Student: How does a small protein grip a surface where long, flexible, charged side chains stand beside tiny ones that offer little to hold? Such a patch occurs on our target, a leucine-rich repeat domain-containing protein from Prevotella, and the starting design is a 66-residue minibinder.

The target sequence is: MPQTVKQVSDYAFRDCNIEKFVFADRLTAIGQCAFYNSKVKEVVLPSTLKQLPSGLFQKCSSLTTVRLGKAIELLPEYVFDGCPVSDIYISAPVPPVCYSNTFATTISNFTSTCCVHVPRGRKAYYRANRQWAVFETIVDDI

The starting binder is: SAEAEMDAMIIRIVAESKSMGEFEAAEKRFNAKLDKMPLSPQEKKELREHLLKVKADFRDDLRAAQ

Co-folded model of the target and the binder:
């Protein structure tokens, strides 16, 4: 992604075929469902982004890896709906706020098959957060 | 909200406790506060059960850190 892009519109990468997408750190906003039904396999979110948009990766059936930056504070509804994500990397030292339906998905066993990677020493904080504690595997390897 | 306040308290217990004794003292204060909160019996049950899981993880983390 070009380093000069500051905003991404709703559905901007709908149906796209890019396999690895790295957002520029200057990006201040990402539209809802920006990757709806795309073939992306890995996405790296901006390190300064505080909130994900709703449904960001909805129907990304090839998506295995998502990397969230240290500033992330909020994950809204259906961010991972329809995604076979096996690894979520979260650089935030404090667990971001989730809605009751943030992890709602059509993928069977999502929270038992997806590994959440958090900063060293922060596993207990994520386990203490009821929304993140639904994930069977949390490791503090970042 | 009352539920969010209790969830935040669980995170603080983990952040501040340095021993099982400190955790258990904080757990006692948590349960006393929870009993008085304007939450349904089911919501209180879920919070108590979550704290018990967090306690088990805390015990394991202390043993691993030796």
């Amino acid at each position: 992604m070009p380093q000069t892009v500051k905003q991404v519109s709703d559905y901007a990468f709908r149906d796209c075929n890019i396999e690895k997408f790295v957002f520029a750190d200057r990006l201040t906003a990402i539209g809802q469902c920006a990757f709806y039904n795309s073939k992306v396999k890995e996405v790296v979110l901006p390190s300064t982004l505080k909130q994900l948009p709703s449904g960001l990766f909805q129907k990304c059936s090839s998506l295995t890896t998502v990397r969230l930056g240290k500033a992330i504070e909020l994950l809204p509804e259906y961010v991972f709906d329809g995604c076979p994500v096996s690894d979520i990397y979260i650089s935030a030292p404090v667990p971001p706020v989730c809605y009751s339906n943030t992890f709602a998905t059509t993928i069977s066993n999502f929270t038992s098959t997806c590994c959440v990677h958090v900063p060293r020493g922060r596993k207990a904080y994520y386990r203490a957060n009821r929304q993140w504690a639904v994930f069977e595997t949390i490791v503090d390897d970042i | 909200s009352a539920e969010a306040e209790m969830d935040a308290m669980i995170i603080r217990i983990v952040a501040e406790s340095k021993s099982m004794g400190e955790f258990e003292a904080a757990e006692k204060r948590f349960n006393a506060k929870l009993d008085k909160m304007p939450l349904s019996p089911q919501e209180k049950k879920e919070l108590r059960e979550h704290l018990l899981k967090v306690k088990a993880d805390f015990r394991d983390d202390l043993r691993a850190a030796q």

Tutor: A binder has to fit the shape while repaying the cost of stripping water from charged groups. Every structure and outcome here is a computational prediction, and none comes from an assay. The starting design is our current lead, though it has no reliably modelled position on the target.

Student: What verdict would you give the mutation p.Asp61Leu, in the binder's third helix?

Tutor: Unfavourable; predicted binding goes down. Leucine replaces an acid with a greasy side chain, but neither version docks convincingly, so there are no contacts to explain the drop.

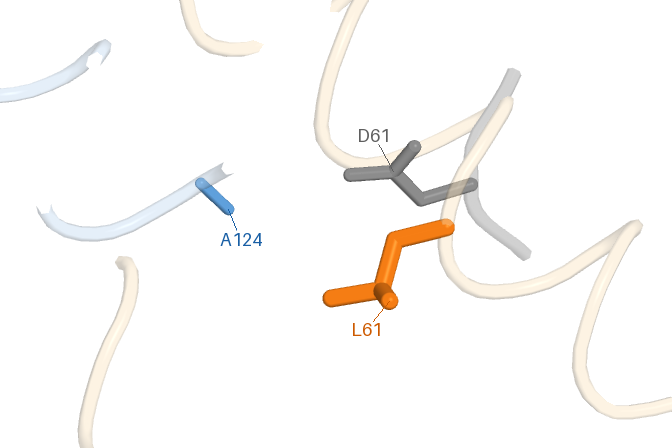
Binder mutation p.Asp61Leu near target Ala124, with the old side chain gray, the new one orange and target residues blue. Each close-up shows one of several predicted models, with close polar atoms joined by dashes; the discussion ignores those that don't recur across predictions.

Student: Does p.Val14Trp, in the first helix, give the target a stronger partner than the current lead?

Tutor: No, a weaker one is predicted. The large indole ring offers more surface to bury than valine, yet the binder's placement stays uncertain.

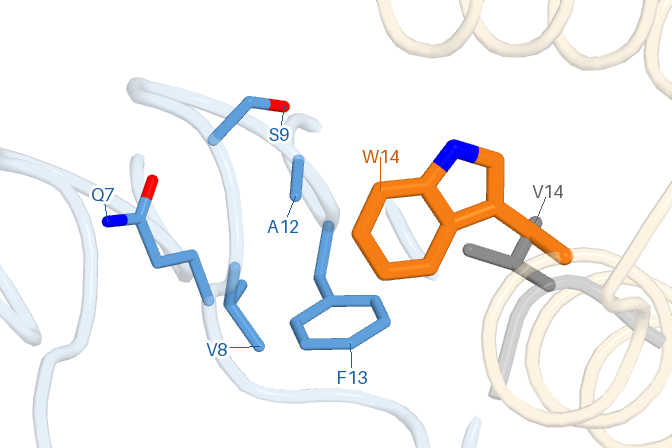
An overlay of p.Val14Trp with target Gln7, Val8, Ser9, Ala12 and Phe13.

Student: Would swapping the current lead for the p.Val54Ile mutant improve our hit?

Tutor: No, it is a predicted setback. This adds just one carbon in the third helix, and with neither design settled on the target, the cause is unclear.

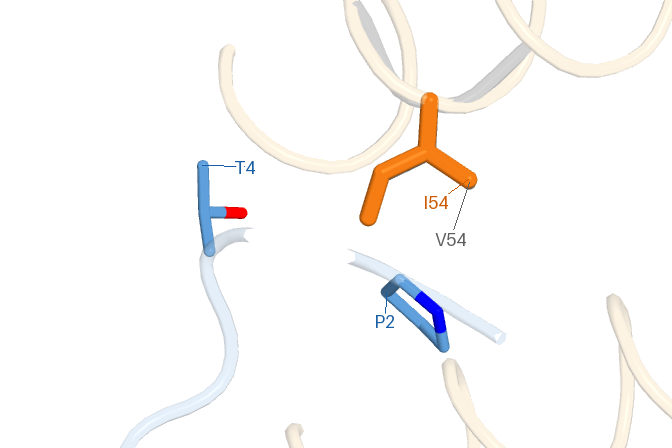
An overlay of p.Val54Ile with target Pro2 and Thr4.

Student: What is your verdict on p.Val54Glu?

Tutor: Unfavourable; computed binding falls. A negative charge replaces a nonpolar side chain, and still no dependable binding arrangement emerges.

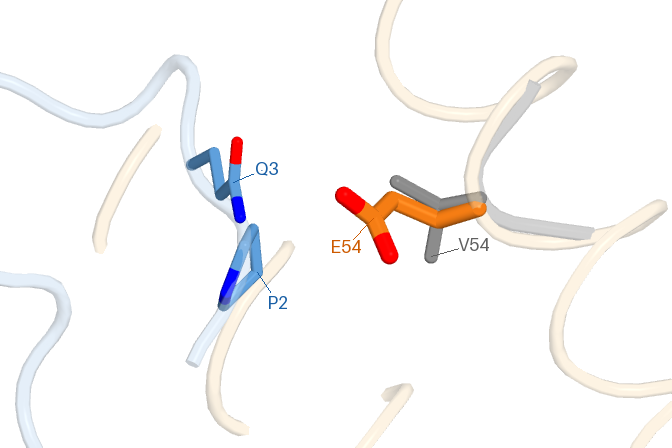
An overlay of p.Val54Glu with target Pro2 and Gln3.

Student: Does p.Val14Ala make a stronger partner?

Tutor: No, it is expected to be weaker, and its docking remains unresolved. Trimming this valine to a methyl group fares poorly, as enlarging it does, so valine stays.

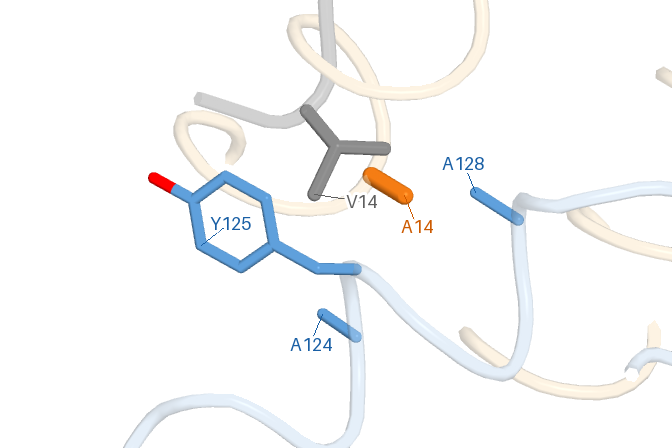
The p.Val14Ala mutation with target Ala124, Tyr125 and Ala128.

Student: Would moving to p.Asp61Val improve our hit?

Tutor: Yes, a predicted improvement, and this mutant becomes the current lead. The binder now takes a defined position, with its Val61 resting against target Gly121. Glycine has no side chain, so a short nonpolar group can approach its backbone closely. Since leucine does not help, shape probably matters as well as the removal of charge.

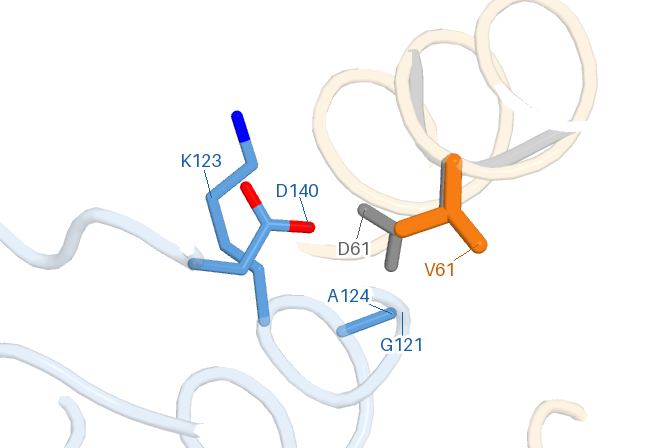
An overlay of p.Asp61Val with target Gly121, Lys123, Ala124 and Asp140.

Student: With that valine in place, how do you judge p.Val61Tyr?

Tutor: Very unfavourable; predicted binding drops sharply. The contact with target Gly121 gives way to an uncertain placement of the whole binder. The ring may be too bulky for such a close approach.

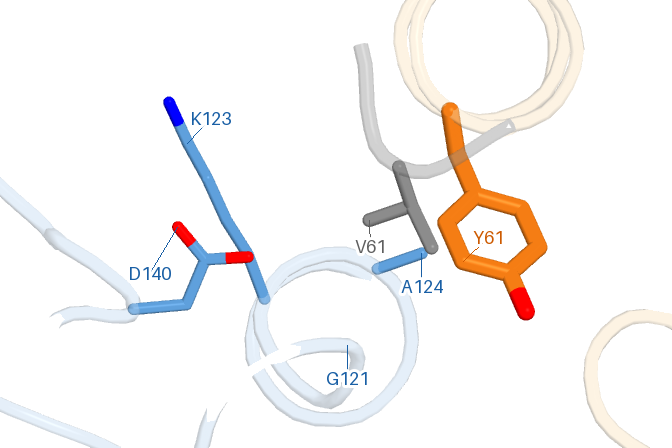
The p.Val61Tyr mutation with target Gly121, Lys123, Ala124 and Asp140.

Student: Does p.Asp57Trp give the target a stronger partner?

Tutor: No, a far weaker one in the model. Binder Asp57, in the third helix, lies against target Lys123, Ala124 and Arg127 and forms salt bridges with the lysine and arginine. Tryptophan cannot supply that negative charge, which plausibly explains why the mutant no longer docks reliably.

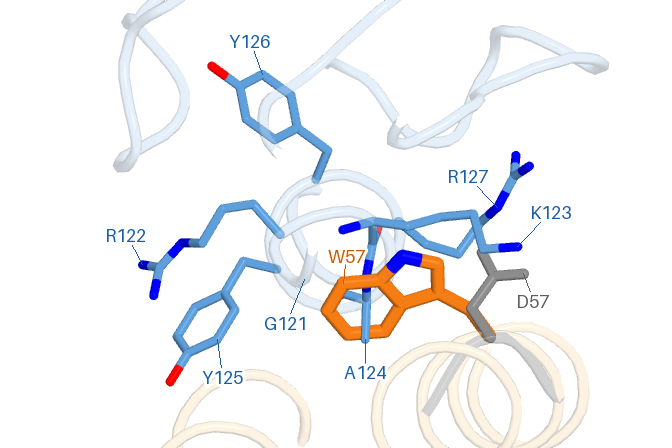
An overlay of p.Asp57Trp with target Gly121 through Arg127.

Student: Would replacing the current lead with p.His50Trp be an improvement?

Tutor: Yes, a large predicted improvement, so it is carried forward. Histidine at this third-helix position hydrogen-bonds to the backbone of target Arg127 and touches Ala128. Tryptophan keeps both interactions and also reaches Asn129, Arg130 and Ala133. Its broader ring, which still carries an NH donor, seems to cover more surface without sacrificing the polar bond.

Elsewhere, binder Glu3 gains contact with target Arg130, binder Val14 with Ala128, and binder Val61 with Lys123. Binder Ile11 loses its packing against Ala128, and binder Asp57 gives up its salt bridge to Lys123.

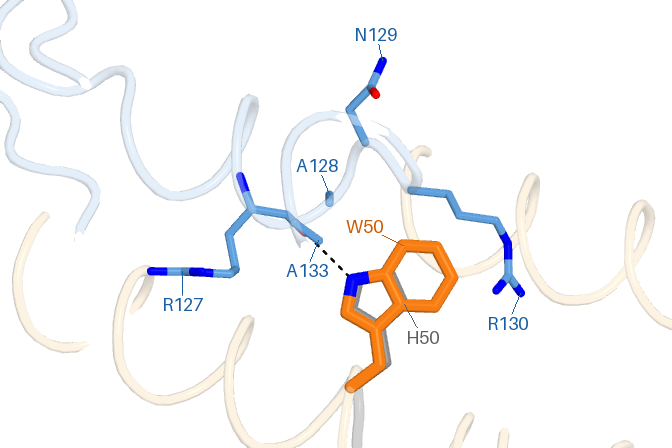
The p.His50Trp mutation with target Arg127, Ala128, Asn129, Arg130 and Ala133.

Student: What verdict does p.Asp57Tyr get?

Tutor: Strongly unfavourable; computed binding falls a long way. Tyrosine still lies against target Ala124 and Arg127, but loses the Lys123 contact and the salt bridge to Arg127. The first helix shifts its contacts too: binder Ile11 gains target Tyr125 and Ala128, and binder Ala15 gains Tyr125, while binder Glu3, Ile10 and Val14 part from target Arg130, Ala128 and Tyr125, respectively. The new packing apparently cannot make up for these losses.

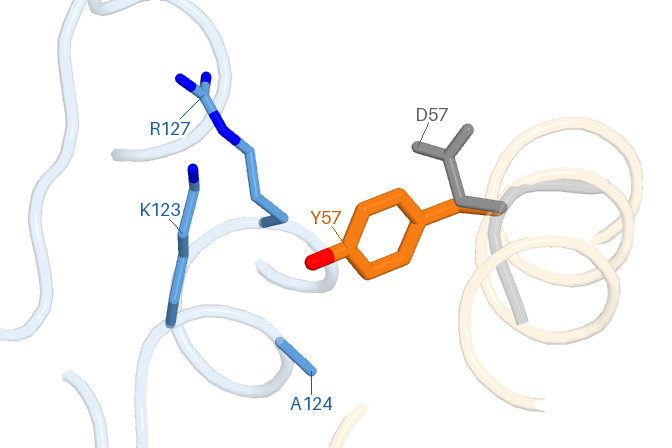
An overlay of p.Asp57Tyr with target Lys123, Ala124 and Arg127.

Student: Is p.Ala15Leu a stronger partner than the current lead?

Tutor: No, it is predicted to be much weaker. Binder Ala15, in the first helix, only grazes target Tyr125, and with leucine the complex becomes uncertain. A light contact need not mean there is room for a longer side chain.

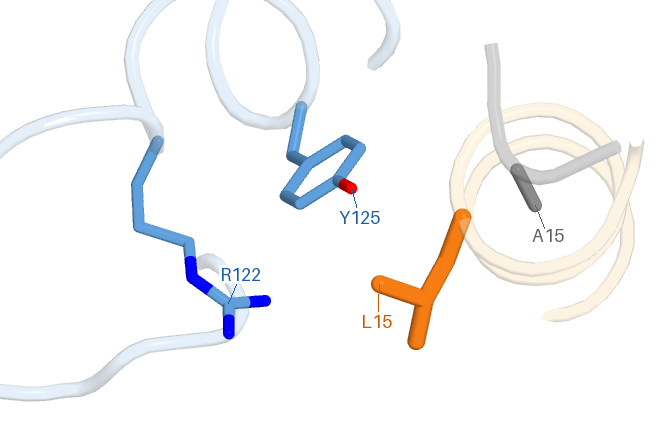
The p.Ala15Leu mutation with target Arg122 and Tyr125.

Student: Would p.Val54Glu improve our hit now that the binder has a defined position?

Tutor: No, a major setback is predicted. Binder Val54 nestles against target Arg127 and Ala128, whereas the glutamate mutant has no trustworthy placement. Even beside an arginine, an acid may be costly if it is pushed into a spot suited to nonpolar packing.

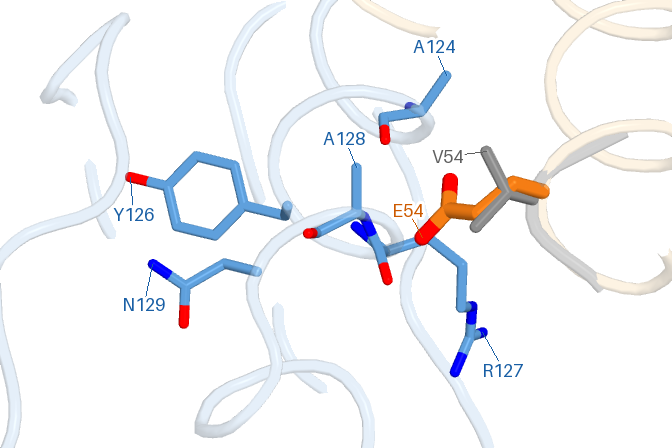
An overlay of p.Val54Glu with target Ala124, Tyr126, Arg127, Ala128 and Asn129.

Student: How do you rate p.Asp60Gln?

Tutor: Very unfavourable; expected binding drops steeply. Binder Asp60, in the third helix, forms a salt bridge with target Lys123. Glutamine is polar but neutral, and the mutant loses its defined docking, which suggests that the charge pairing matters.

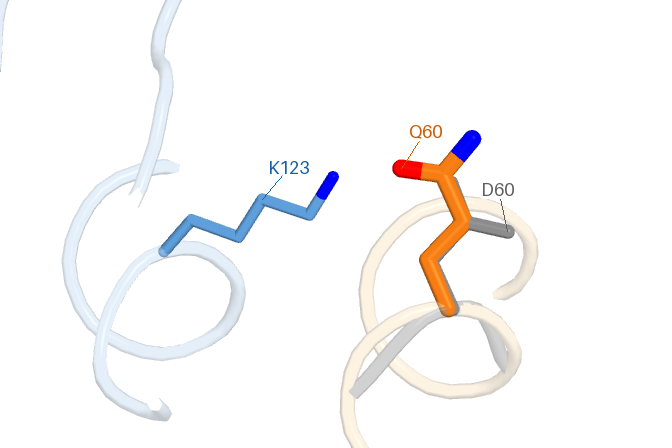
An overlay of p.Asp60Gln with target Lys123.

Student: Does p.Ile11Glu give the target a stronger partner?

Tutor: Yes, a far stronger one by prediction, and it becomes the current lead. Both isoleucine and glutamate merely brush target Ala128 from the first helix, so direct contacts do not explain the gain. An extra negative charge may complement this lysine- and arginine-rich patch from a distance.

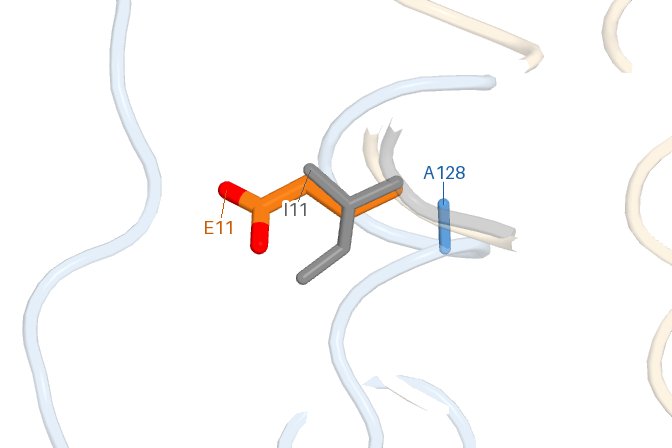
The p.Ile11Glu mutation with target Ala128.

Student: Would swapping to p.Trp50Gly be an improvement?

Tutor: No, a severe setback in the model. Glycine removes the ring that spans target Ala128, Asn129, Arg130 and Ala133, and no credible complex remains to preserve the hydrogen bond to Arg127. That fits a role for tryptophan as an anchor, though glycine may also loosen the helix.

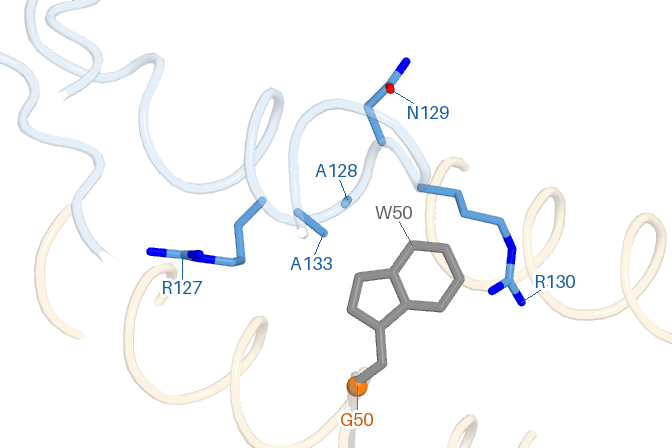
An overlay of p.Trp50Gly with target Arg127, Ala128, Asn129, Arg130 and Ala133.

Student: What is the verdict on p.Val61Trp?

Tutor: Strongly unfavourable; predicted binding plunges. Valine fits against target Gly121 and Lys123, while tryptophan leaves the docking in doubt. Taken with leucine and tyrosine, this points to limited room at binder position 61.

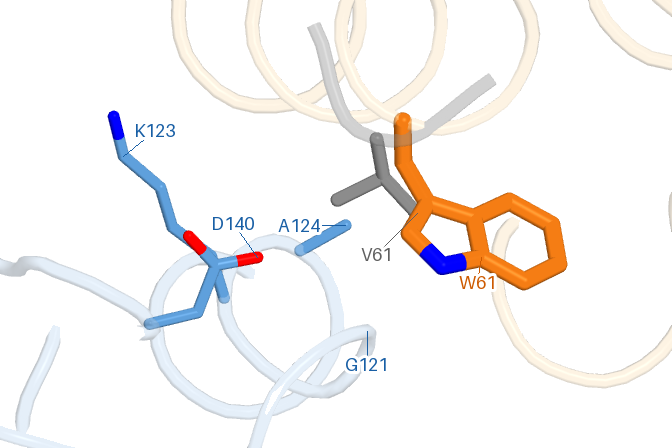
The p.Val61Trp mutation with target Gly121, Lys123, Ala124 and Asp140.

Student: With Glu11 in the binder, does p.Asp57Tyr make a stronger partner?

Tutor: No, again a much weaker one is predicted. Aspartate touches target Lys123, Ala124 and Arg127 and pairs with the arginine's charge, but this time the tyrosine mutant cannot be placed with any assurance. An acid elsewhere does not seem to substitute for one here.

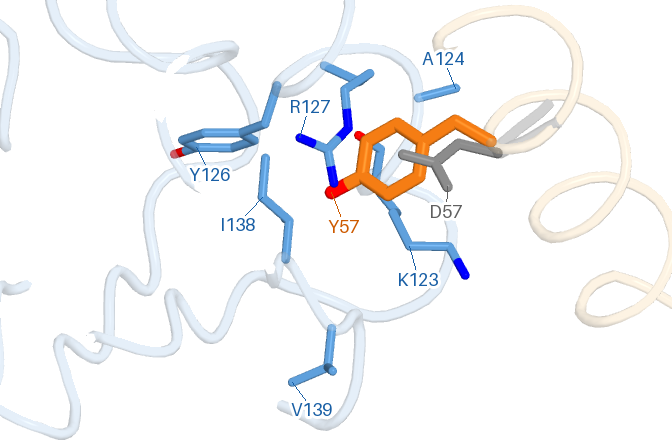
An overlay of p.Asp57Tyr with target Lys123, Ala124, Tyr126, Arg127, Ile138 and Val139.

Student: Would exchanging the current lead for p.Glu11Gln improve our hit?

Tutor: No, it is a predicted setback, even though glutamine packs against target Ala128 where glutamate hardly reaches it. The side chains are similar in size, and glutamate also outdoes isoleucine, so negative charge is the likeliest advantage.

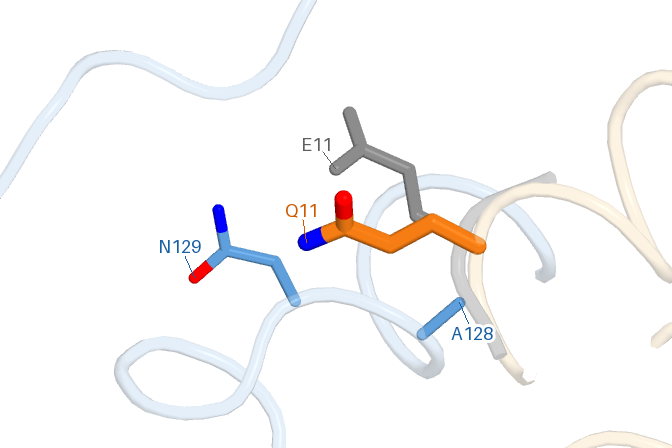
The p.Glu11Gln mutation with target Ala128 and Asn129.

Student: What verdict would you give p.Glu3Tyr?

Tutor: Very unfavourable; computed binding falls sharply. Binder Glu3, early in the first helix, both lies against target Arg130 and forms a salt bridge with it. Tyrosine keeps the packing alone, so the lost charge pair is the probable cause.

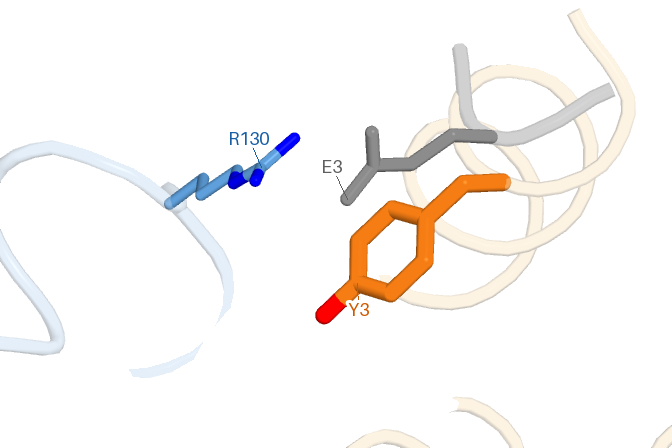
The p.Glu3Tyr mutation with target Arg130.

Student: Which design comes out best overall?

Tutor: The one carrying p.Ile11Glu+p.His50Trp+p.Asp61Val. It has a confidently modelled interface and is predicted to bind far better than the starting design.

Its sequence is: SAEAEMDAMIERIVAESKSMGEFEAAEKRFNAKLDKMPLSPQEKKELREWLLKVKADFRDVLRAAQ

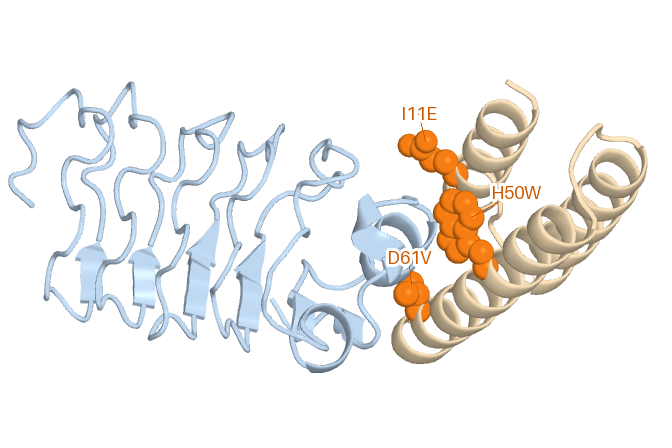
The whole final complex, with the target pale blue, the binder pale orange and the side chains that differ from the start as orange spheres.

Student: So what does this target want from a binder?

Tutor: The predictions favour a nonpolar centre bordered by acids, presented by the binder's first and third helices. Binder Trp50 provides a broad ring over target Ala128, Asn129, Arg130 and Ala133, with a hydrogen bond to the Arg127 backbone. Compact valines suit the close approaches: binder Val14 against target Ala124, Tyr125 and Ala128, Val54 against Arg127 and Ala128, and Val61 against Gly121 and Lys123. Binder Ile10, Lys53 and Phe58 add packing on target Ala128, Arg127 and Ala124, respectively, though no mutant tests them.

Around that centre, the models favour negative charge. Binder Glu3 and the untested Asp7 pair with target Arg130, binder Asp57 with Arg127, and binder Asp60 with Lys123. Glutamate is also preferred at binder position 11, despite having no salt bridge.

The predictions argue against trading those acids for aromatic rings or neutral amides, placing an acid at binder position 54, stripping the ring from position 50, or adding bulk at positions 15 and 61. On this surface, a large side chain is favoured only where it has room to lie and keeps the existing polar interaction.